A phenylalanine on a short helix, flanked by an aspartate and a threonine, is the most distinctive residue of this site on a bacterial HNH nuclease domain-containing protein.

Target sequence: MSNDRVTAEQRRLVIERAKGCCEYCVSQMDFATQSFSVEHILPRAKGGSSDLENLALACQGCNNHKFIKMEGLDPLTEQTVSLFHPRTQRWRNHFAWNDDYTIVIGTTPTGRATVNELYLNRAGVINLRRVLFASGEHPPSETLPKRDE

Starting design, a 75-residue helical minibinder: NEEEEEDGFVDRAIQKALESGDPADIAKLKRILKGLKQALEYYKNNPDADTPEEIAVLERKIARIEKFLAEVEAQ

The two are predicted to dock like this:
């Protein structure tokens, strides 16, 4: 059974694994003005471990909105569903970008609920996406559709 | 604390460039610097987009990277 505290080495590995991006809104920590933290996907209060499989890099905005939640309302179907899980799901399977890459679109019930519950299109993140797209730093290739190989 | 904030944000990219000695890591820092300057310009022209404290974070990141690059070039 793992130690409940996230170690400095684990934090380093989580940041490297995420390539410095929030694993929900895709904000890049090198350019962001908000803090980033390693969050427990299943909160410790609900029995979540500090194993790497339960850790994600999250910006302050996404962490604050998610808090201890594991579910949210899908506004299209009006059903409560599980939020996106960065360790067991792939971002591109639940989200897409709009035409100018400033808006995250949920493409599944989980994707839509996550956009809604975590406010993935807050003005601050939209503004950063716009600037970084113009500079060639956004979006990360992992968030784009992939040709099957 | 300001000093803690600056160390936490810039430390990783600068540390990698120091450890590797690789010109590619210096080039990456220059790309980050360019992106930070573009973001700073956008936020200064759109004051509702970010707070003065958050703008100060960008300014500190820029200053830290510029100081490092100047030191590398001086050697």
């Amino acid at each position: 059974m793992s130690n409940d505290r996230v170690t400095a080495e684990q934090r380093r590995l989580v940041i490297e694994r995420a390539k410095g991006c929030c694993e929900y809104c895709v904000s890049q920590m090198d350019f962001a003005t908000q803090s980033f933290s390693v969050e427990h996907i299943l909160p410790r209060a609900k029995g979540g471990s500090s194993d790497l499989e339960n850790l994600a890099l999250a910006c302050q905005g996404c962490n604050n909105h998610k808090f201890i939640k594991m579910e949210g309302l899908d506004p299209l179907t009006e059903q409560t569903v599980s939020l996106f899980h960065p360790r067991t799901q792939r971002w591109r399977n639940h989200f897409a970008w709009n035409d100018d890459y400033t808006i995250v679109i949920g493409t599944t019930p989980t994707g839509r609920a996550t956009v809604n519950e975590l406010y993935l299109n807050r003005a601050g993140v939209i503004n950063l996406r716009r600037v970084l797209f113009a500079s060639g730093e956004h979006p990360p290739s992992e968030t784009l559709p992939k040709r099957d190989e | 604390n300001e000093e803690e904030e600056e160390d936490g944000f810039v430390d990783r990219a600068i540390q990698k460039a120091l450890e590797s000695g690789d010109p590619a890591d210096i080039a990456k820092l220059k790309r980050i610097l360019k992106g930070l300057k573009q973001a700073l310009e956008y936020y200064k022209n759109n004051p509702d987009a970010d707070t003065p404290e958050e703008i100060a974070v960008l300014e500190r990141k820029i200053a830290r990277i510029e100081k490092f690059l100047a030191e590398v070039e001086a050697q």

Every structure and outcome here comes from computer prediction, with nothing measured in a laboratory. Each step edits the binder and is compared with the best design so far.

## Step 1: Phe9 and Tyr43

What happens on changing phenylalanine 9 to leucine and tyrosine 43 to alanine? Phe9 grazes target Met29, and Tyr43 brushes target Gly124, Asn127 and Leu128.

The modelled interaction gets weaker, with no reliable placement of the binder. Either ring may contribute more than its light contacts suggest.

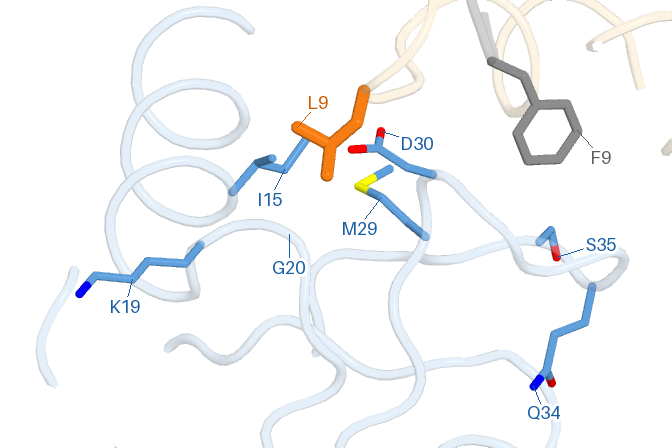
Phenylalanine 9 to leucine near target Met29, with the old side chain gray, the new one orange and target residues blue. Throughout, dashed lines are the polar contacts of just the one model drawn; some don't hold up in repeat predictions, and the text doesn't count them.

## Step 2: Gln38 and Lys61

How about glutamine 38 to isoleucine with lysine 61 to tyrosine? Gln38 skims target Val131 and Ser135, while Lys61 hydrogen-bonds to the backbone of target Met29, Asp30 and Ala32.

The predicted loss is large, and the pose becomes uncertain. Tyrosine probably cannot replace an ammonium group that serves several backbone carbonyls at once.

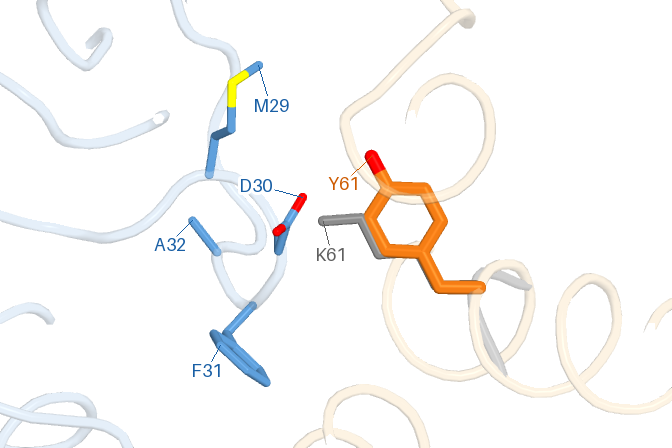
Lysine 61 to tyrosine beside target Met29, Asp30 and Ala32.

## Step 3: Glu3 and Gly35

What follows from glutamate 3 to asparagine and glycine 35 to valine? Glu3 has no lasting contact, and Gly35 just reaches target Phe31.

The pair is computed to be favorable and is kept. Val35 packs against target Phe31 and Ser135, plausibly filling space that glycine leaves empty. Asn3 grazes target Ser37 and Glu39, and binder Glu4 gains a salt bridge to target Arg11, so the credit may be shared.

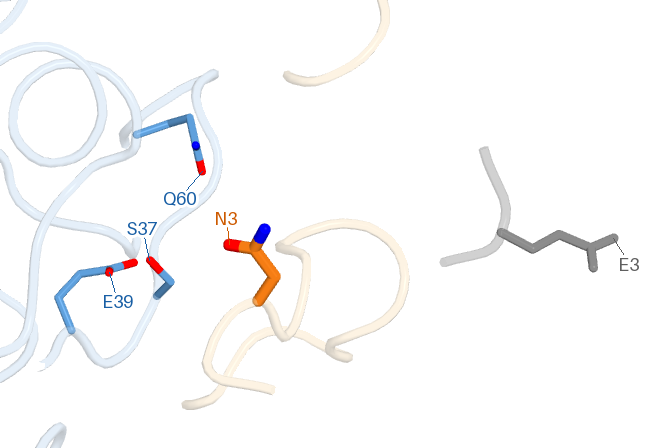
Glutamate 3 to asparagine near target Ser37 and Glu39.

## Step 4: Glu4 and Glu6

What do glutamate 4 to valine and glutamate 6 to lysine do? Glu4 pairs with target Arg11, and Glu6 rests on target Ser35.

The prediction is essentially unchanged, and neither edit is retained. Val4 lies against target Phe36 and Ser37, while Lys6 finds no steady partner. New packing may offset the lost salt bridge.

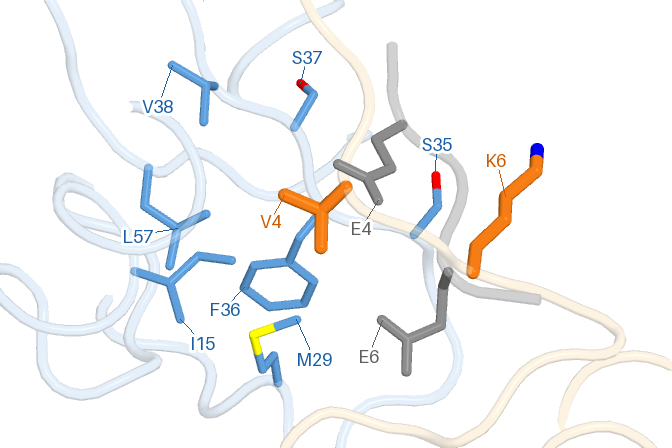
Glutamate 4 to valine and glutamate 6 to lysine near target Ser35, Phe36 and Ser37.

## Step 5: Asp7 and Ala39

What comes of aspartate 7 to asparagine and alanine 39 to leucine? Asp7 has no stable contact, and Ala39 only brushes target Val131.

The modelled interaction gets stronger, and both edits carry forward. Leu39 reaches target Leu128 and Val131, while Asn7 stays unengaged. Fuller coverage of this hydrophobic helix face is the likelier cause.

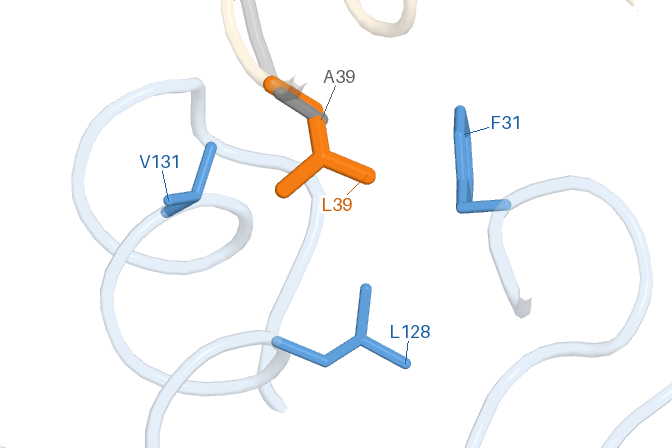
Alanine 39 to leucine beside target Leu128 and Val131.

## Step 6: Val35 and Tyr42

How does the design respond to valine 35 to alanine and tyrosine 42 to methionine? Val35 sits on target Phe31. Tyr42 lies across target Asn127, Arg130 and Val131, hydrogen-bonding to the arginine.

A large predicted loss follows, with no dependable pose. Alanine offers less packing surface and methionine lacks both ring and hydroxyl, so either could be responsible.

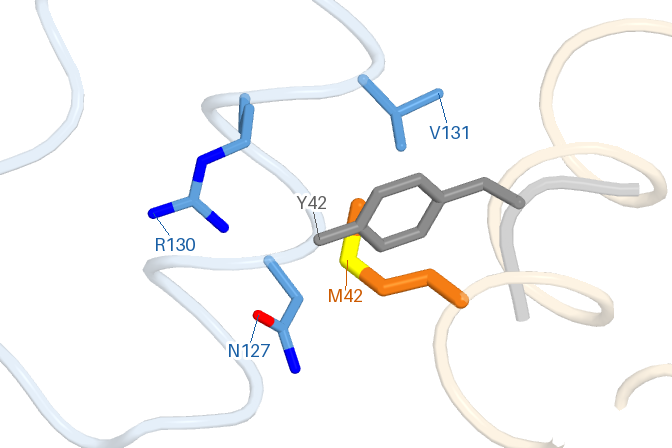
Tyrosine 42 to methionine beside target Asn127, Arg130 and Val131.

## Step 7: Arg31 and Leu58

What about arginine 31 to leucine with leucine 58 to glutamate? Binder Arg31 forms a salt bridge with target Glu137, and Leu58 leans on target Thr33.

This is computed to be very unfavorable, and the binder's position is unresolved. Removing a charge pair and putting charge into a packed spot could both be costly.

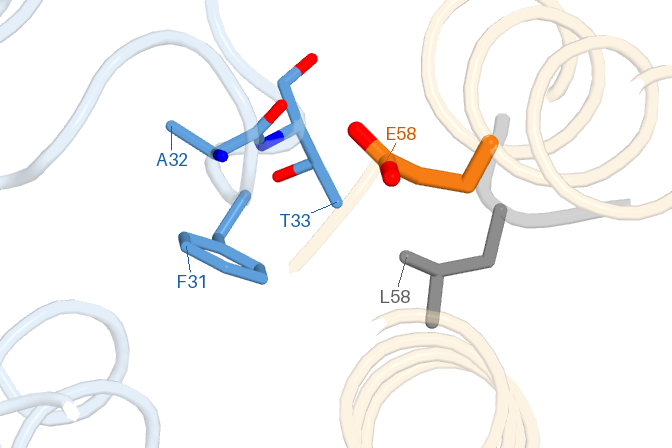
Leucine 58 to glutamate near target Phe31, Ala32 and Thr33.

## Step 8: Phe9 and Glu54

Where do phenylalanine 9 to arginine and glutamate 54 to arginine lead? Phe9 now lacks a steady contact, and Glu54 rests against target Thr33.

They bring a predicted gain and are adopted. Arg9 packs on target Ser35, and Arg54 adds a hydrogen bond to target Thr33. The binder shifts, bringing Leu39 onto target Phe31 and taking Tyr42 off target Arg130, so the benefit may lie partly in the new seating.

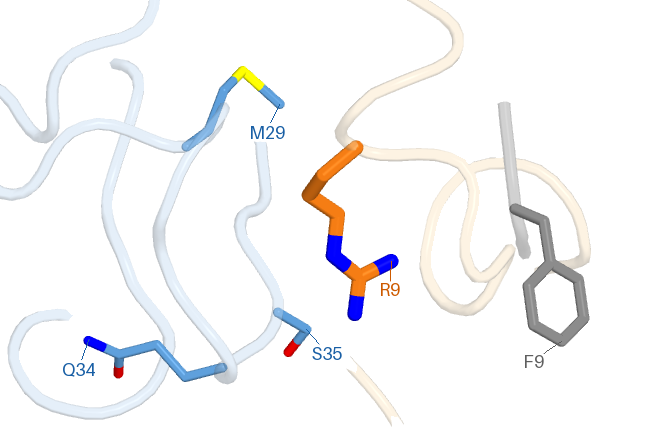
Phenylalanine 9 to arginine near target Gln34 and Ser35.

## Step 9: Asn3 and Lys61

What results from asparagine 3 to aspartate and lysine 61 to alanine? Asn3 skims target Arg11, and Lys61 bonds to the backbone of target Met29 and Asp30.

The modelled interaction gets much weaker, leaving no trustworthy pose. Alanine's side chain cannot donate hydrogen bonds, which makes position 61 the main suspect.

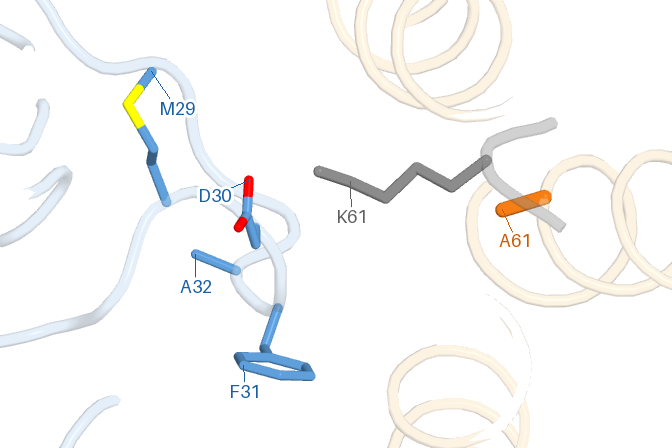
Lysine 61 to alanine beside target Met29 and Asp30.

## Step 10: Arg31 and Arg54

What if the edits are arginine 31 to leucine and arginine 54 to glutamate? Arg31 now only grazes target Glu137, while Arg54 packs and hydrogen-bonds with target Thr33.

The result is a steep predicted loss. Leu31 meets target Glu137, and Glu54 keeps a hydrogen bond to target Thr33. The binder moves, and Val35, Leu39 and Tyr42 each lose a packing partner. Leucine may be a poor neighbor for the target's carboxylate.

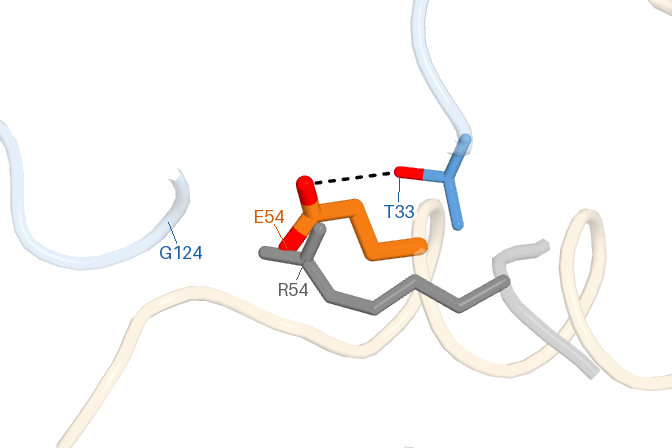
Arginine 54 to glutamate near target Thr33.

## Step 11: Val35 and Tyr42

How do valine 35 to tyrosine and tyrosine 42 to aspartate fare? Val35 contacts target Phe31 and Ser135. Tyr42 covers target Asn127 and Val131, hydrogen-bonding to the asparagine.

They are computed to be highly unfavorable, and no clear pose emerges. Tyrosine may crowd position 35, while aspartate is probably too short and polar to cover the target's valine.

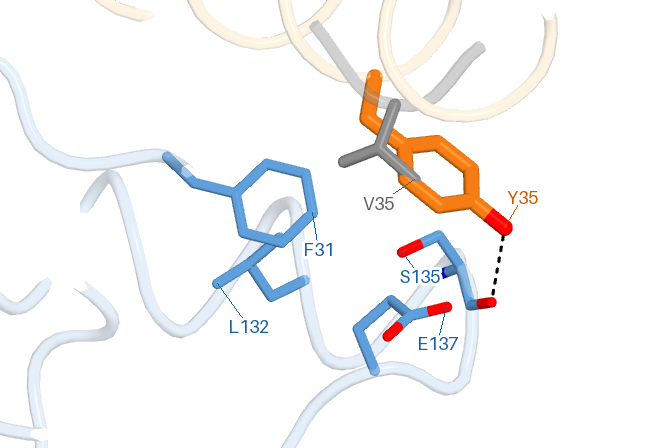
Valine 35 to tyrosine among target Phe31, Leu132 and Ser135.

## Step 12: Arg54 and Val57

What is the effect of arginine 54 to glutamate with valine 57 to alanine? Both old residues press on target Thr33, and Arg54 also hydrogen-bonds to it.

The modelled interaction gets stronger, making this the best design so far. Both new residues merely brush the threonine, which perhaps lets the binder resettle. Lys28 gains a salt bridge to target Asp30, Val35 trades target Ser135 for Leu132, and Leu39 moves from target Phe31 and Leu128 toward Asn127. Since Glu54 is tolerated here, Leu31 looks the likelier cause of the loss in step 10.

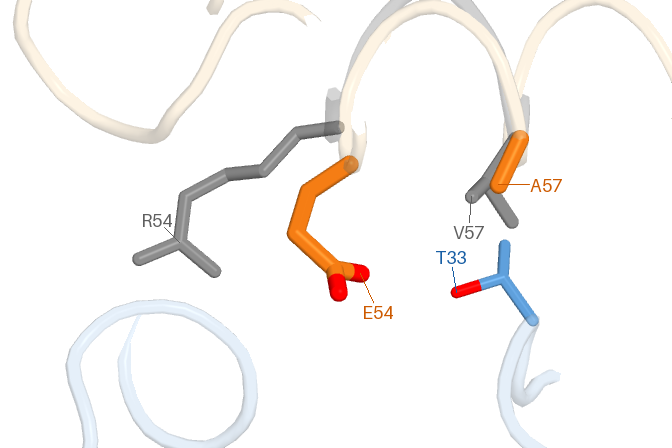
Arginine 54 to glutamate and valine 57 to alanine beside target Thr33.

## Step 13: Leu36 and Ala49

What happens with leucine 36 to lysine and alanine 49 to lysine? Leu36 packs against target Phe31, and the loop backbone at Ala49 hydrogen-bonds to target Asn127.

The predicted loss is severe, with the binder's placement in doubt. Burying a charge beside the target's ring is a plausible cause, though the loop may also be disturbed.

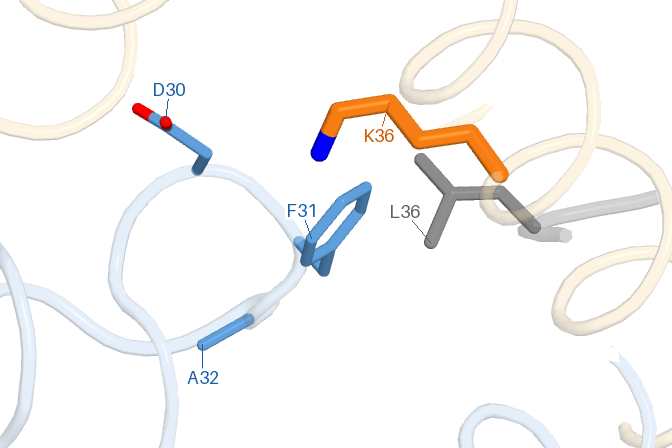
Leucine 36 to lysine beside target Phe31.

## Step 14: Arg12 and Leu36

And arginine 12 to glutamate together with leucine 36 to lysine? Arg12 lies on target Ile15 and Met29 and pairs with target Asp30. Leu36 contacts target Phe31.

The modelled interaction becomes far weaker, without a settled pose. Lys36 is common to this step and the previous one, although reversing the charge near the target's aspartate could contribute.

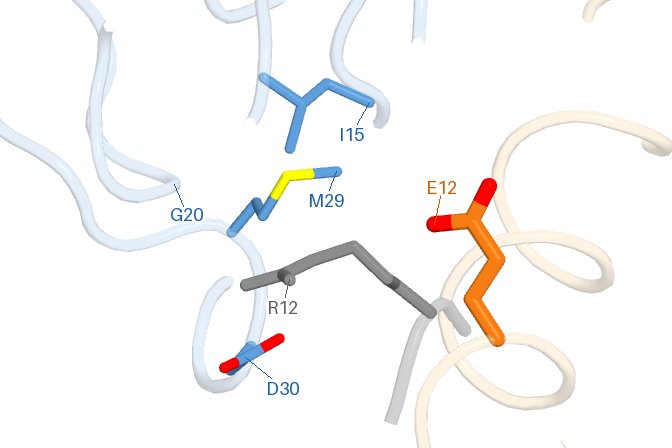
Arginine 12 to glutamate near target Ile15, Met29 and Asp30.

## Step 15: Leu36 and Glu54

What do leucine 36 to alanine and glutamate 54 to serine bring? Leu36 rests on target Phe31, and Glu54 grazes target Thr33.

They bring a large predicted loss. Ser54 keeps the light touch, but Ala36 has no steady contact, and Lys61 loses its packing on target Ala32. Position 36 seems to need hydrophobic bulk, which neither alanine nor a charged lysine suitably supplies.

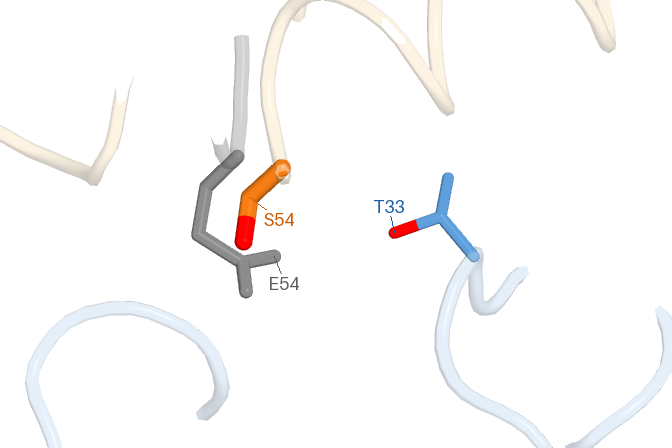
Glutamate 54 to serine beside target Thr33.

## Step 16: Asp50 and Lys61

What follows aspartate 50 to alanine and lysine 61 to glycine? Asp50 skims target Ala123, Gly124 and Asn127. Lys61 bonds to the backbone of target Asp30 and Ala32 and packs along target Phe31, Ala32 and Thr33.

The pair is computed to be strongly unfavorable, and the model cannot place the binder with confidence. Glycine gives up both of lysine's roles and may also loosen the helix.

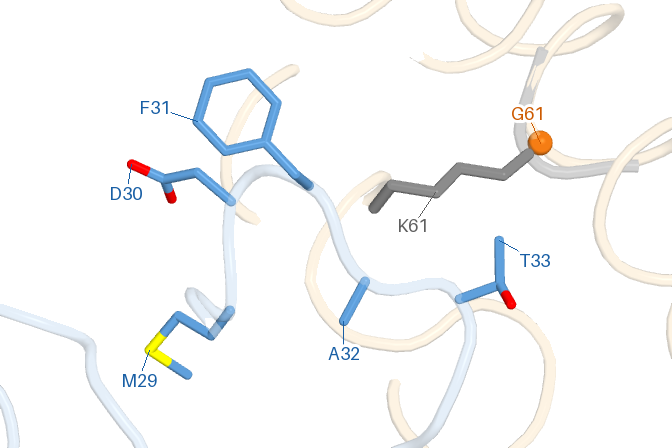
Lysine 61 to glycine beside target Asp30, Phe31, Ala32 and Thr33.

## Step 17: Arg12 and Gln38

How about arginine 12 to glutamate with glutamine 38 to aspartate? Arg12 contacts target Ile15, Met29 and Asp30, while Gln38 brushes target Val131 and Ser135.

The modelled interaction holds about level, so the edits are dropped. Glu12 keeps contact with target Met29 and finds a salt bridge to target Arg11, while Asp38 still grazes target Val131. One charge pair apparently replaces another, which points to Lys36 as the trouble in step 14.

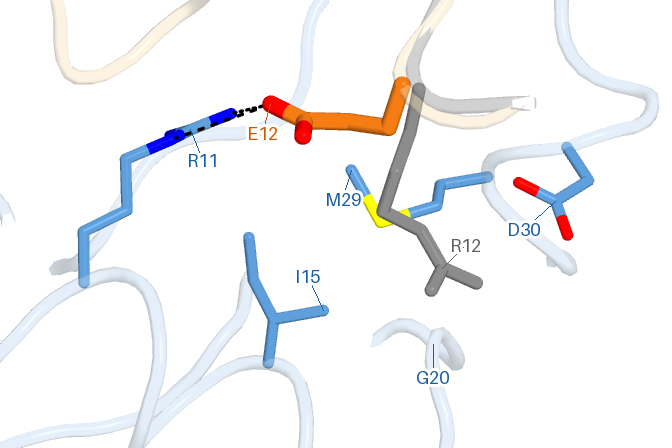
Arginine 12 to glutamate near target Arg11, Met29 and Asp30.

## Step 18: Leu39 and Lys61

What comes of leucine 39 to methionine and lysine 61 to threonine? Leu39 sits on target Asn127 and Val131, and Lys61 holds the target stretch from Asp30 to Thr33.

A large predicted loss results. Met39 adds packing on target Leu128 and a backbone hydrogen bond to target Asn127, but Thr61 reaches only target Thr33. The binder shifts, and Arg12 loses its partners. New contacts at the binder's N-terminus do not appear to make up for lysine's missing hydrogen bonds.

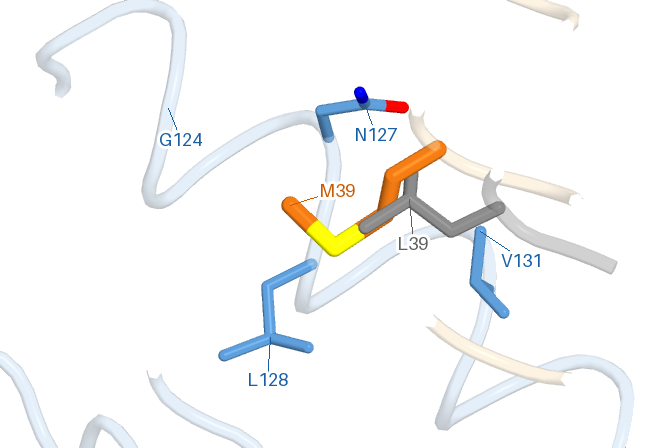
Leucine 39 to methionine beside target Asn127, Leu128 and Val131.

## The resulting design

The best design overall comes from step 12. It carries Asn3, Asn7, Arg9, Val35, Leu39 and Ala57, with position 54 back at its original glutamate. Its interface is predicted with confidence, and its modelled interaction is far stronger than the starting design's.

Final sequence: NENEEENGRVDRAIQKALESGDPADIAKLKRILKVLKQLLEYYKNNPDADTPEEIAALERKIARIEKFLAEVEAQ

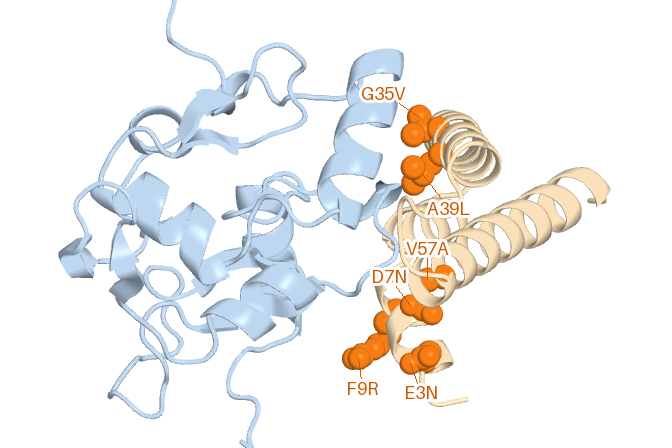
The final complex, with the target pale blue, the binder pale orange and side chains that differ from the start as orange spheres.

## What does this target want from a binder?

Because the edits come in pairs, single-position preferences are inferences. The predictions favor aliphatic side chains around target Phe31, supplied by binder Ile32, Val35 and Leu36. Along the target's neighboring helix, they favor Leu39 against Val131 and Tyr42 packing and hydrogen-bonding near Asn127 and Arg130, supported by Tyr43.

They also favor a long, positively charged hydrogen-bond donor at binder position 61, facing the backbone of target Asp30 and Ala32. Every variant that replaces this lysine has a large predicted loss. Binder Arg31 suits target Glu137, Lys28 pairs with target Asp30, and Leu58 rests on target Thr33. The binder's N-terminal tail and positions 12, 38 and 54 look more tolerant.

The predictions argue against charge or a small side chain at binder position 36, leucine at 31, and giving up Lys61. With less certainty, they also discourage alanine or tyrosine at 35, losing the tyrosine at 42, and charge at 58.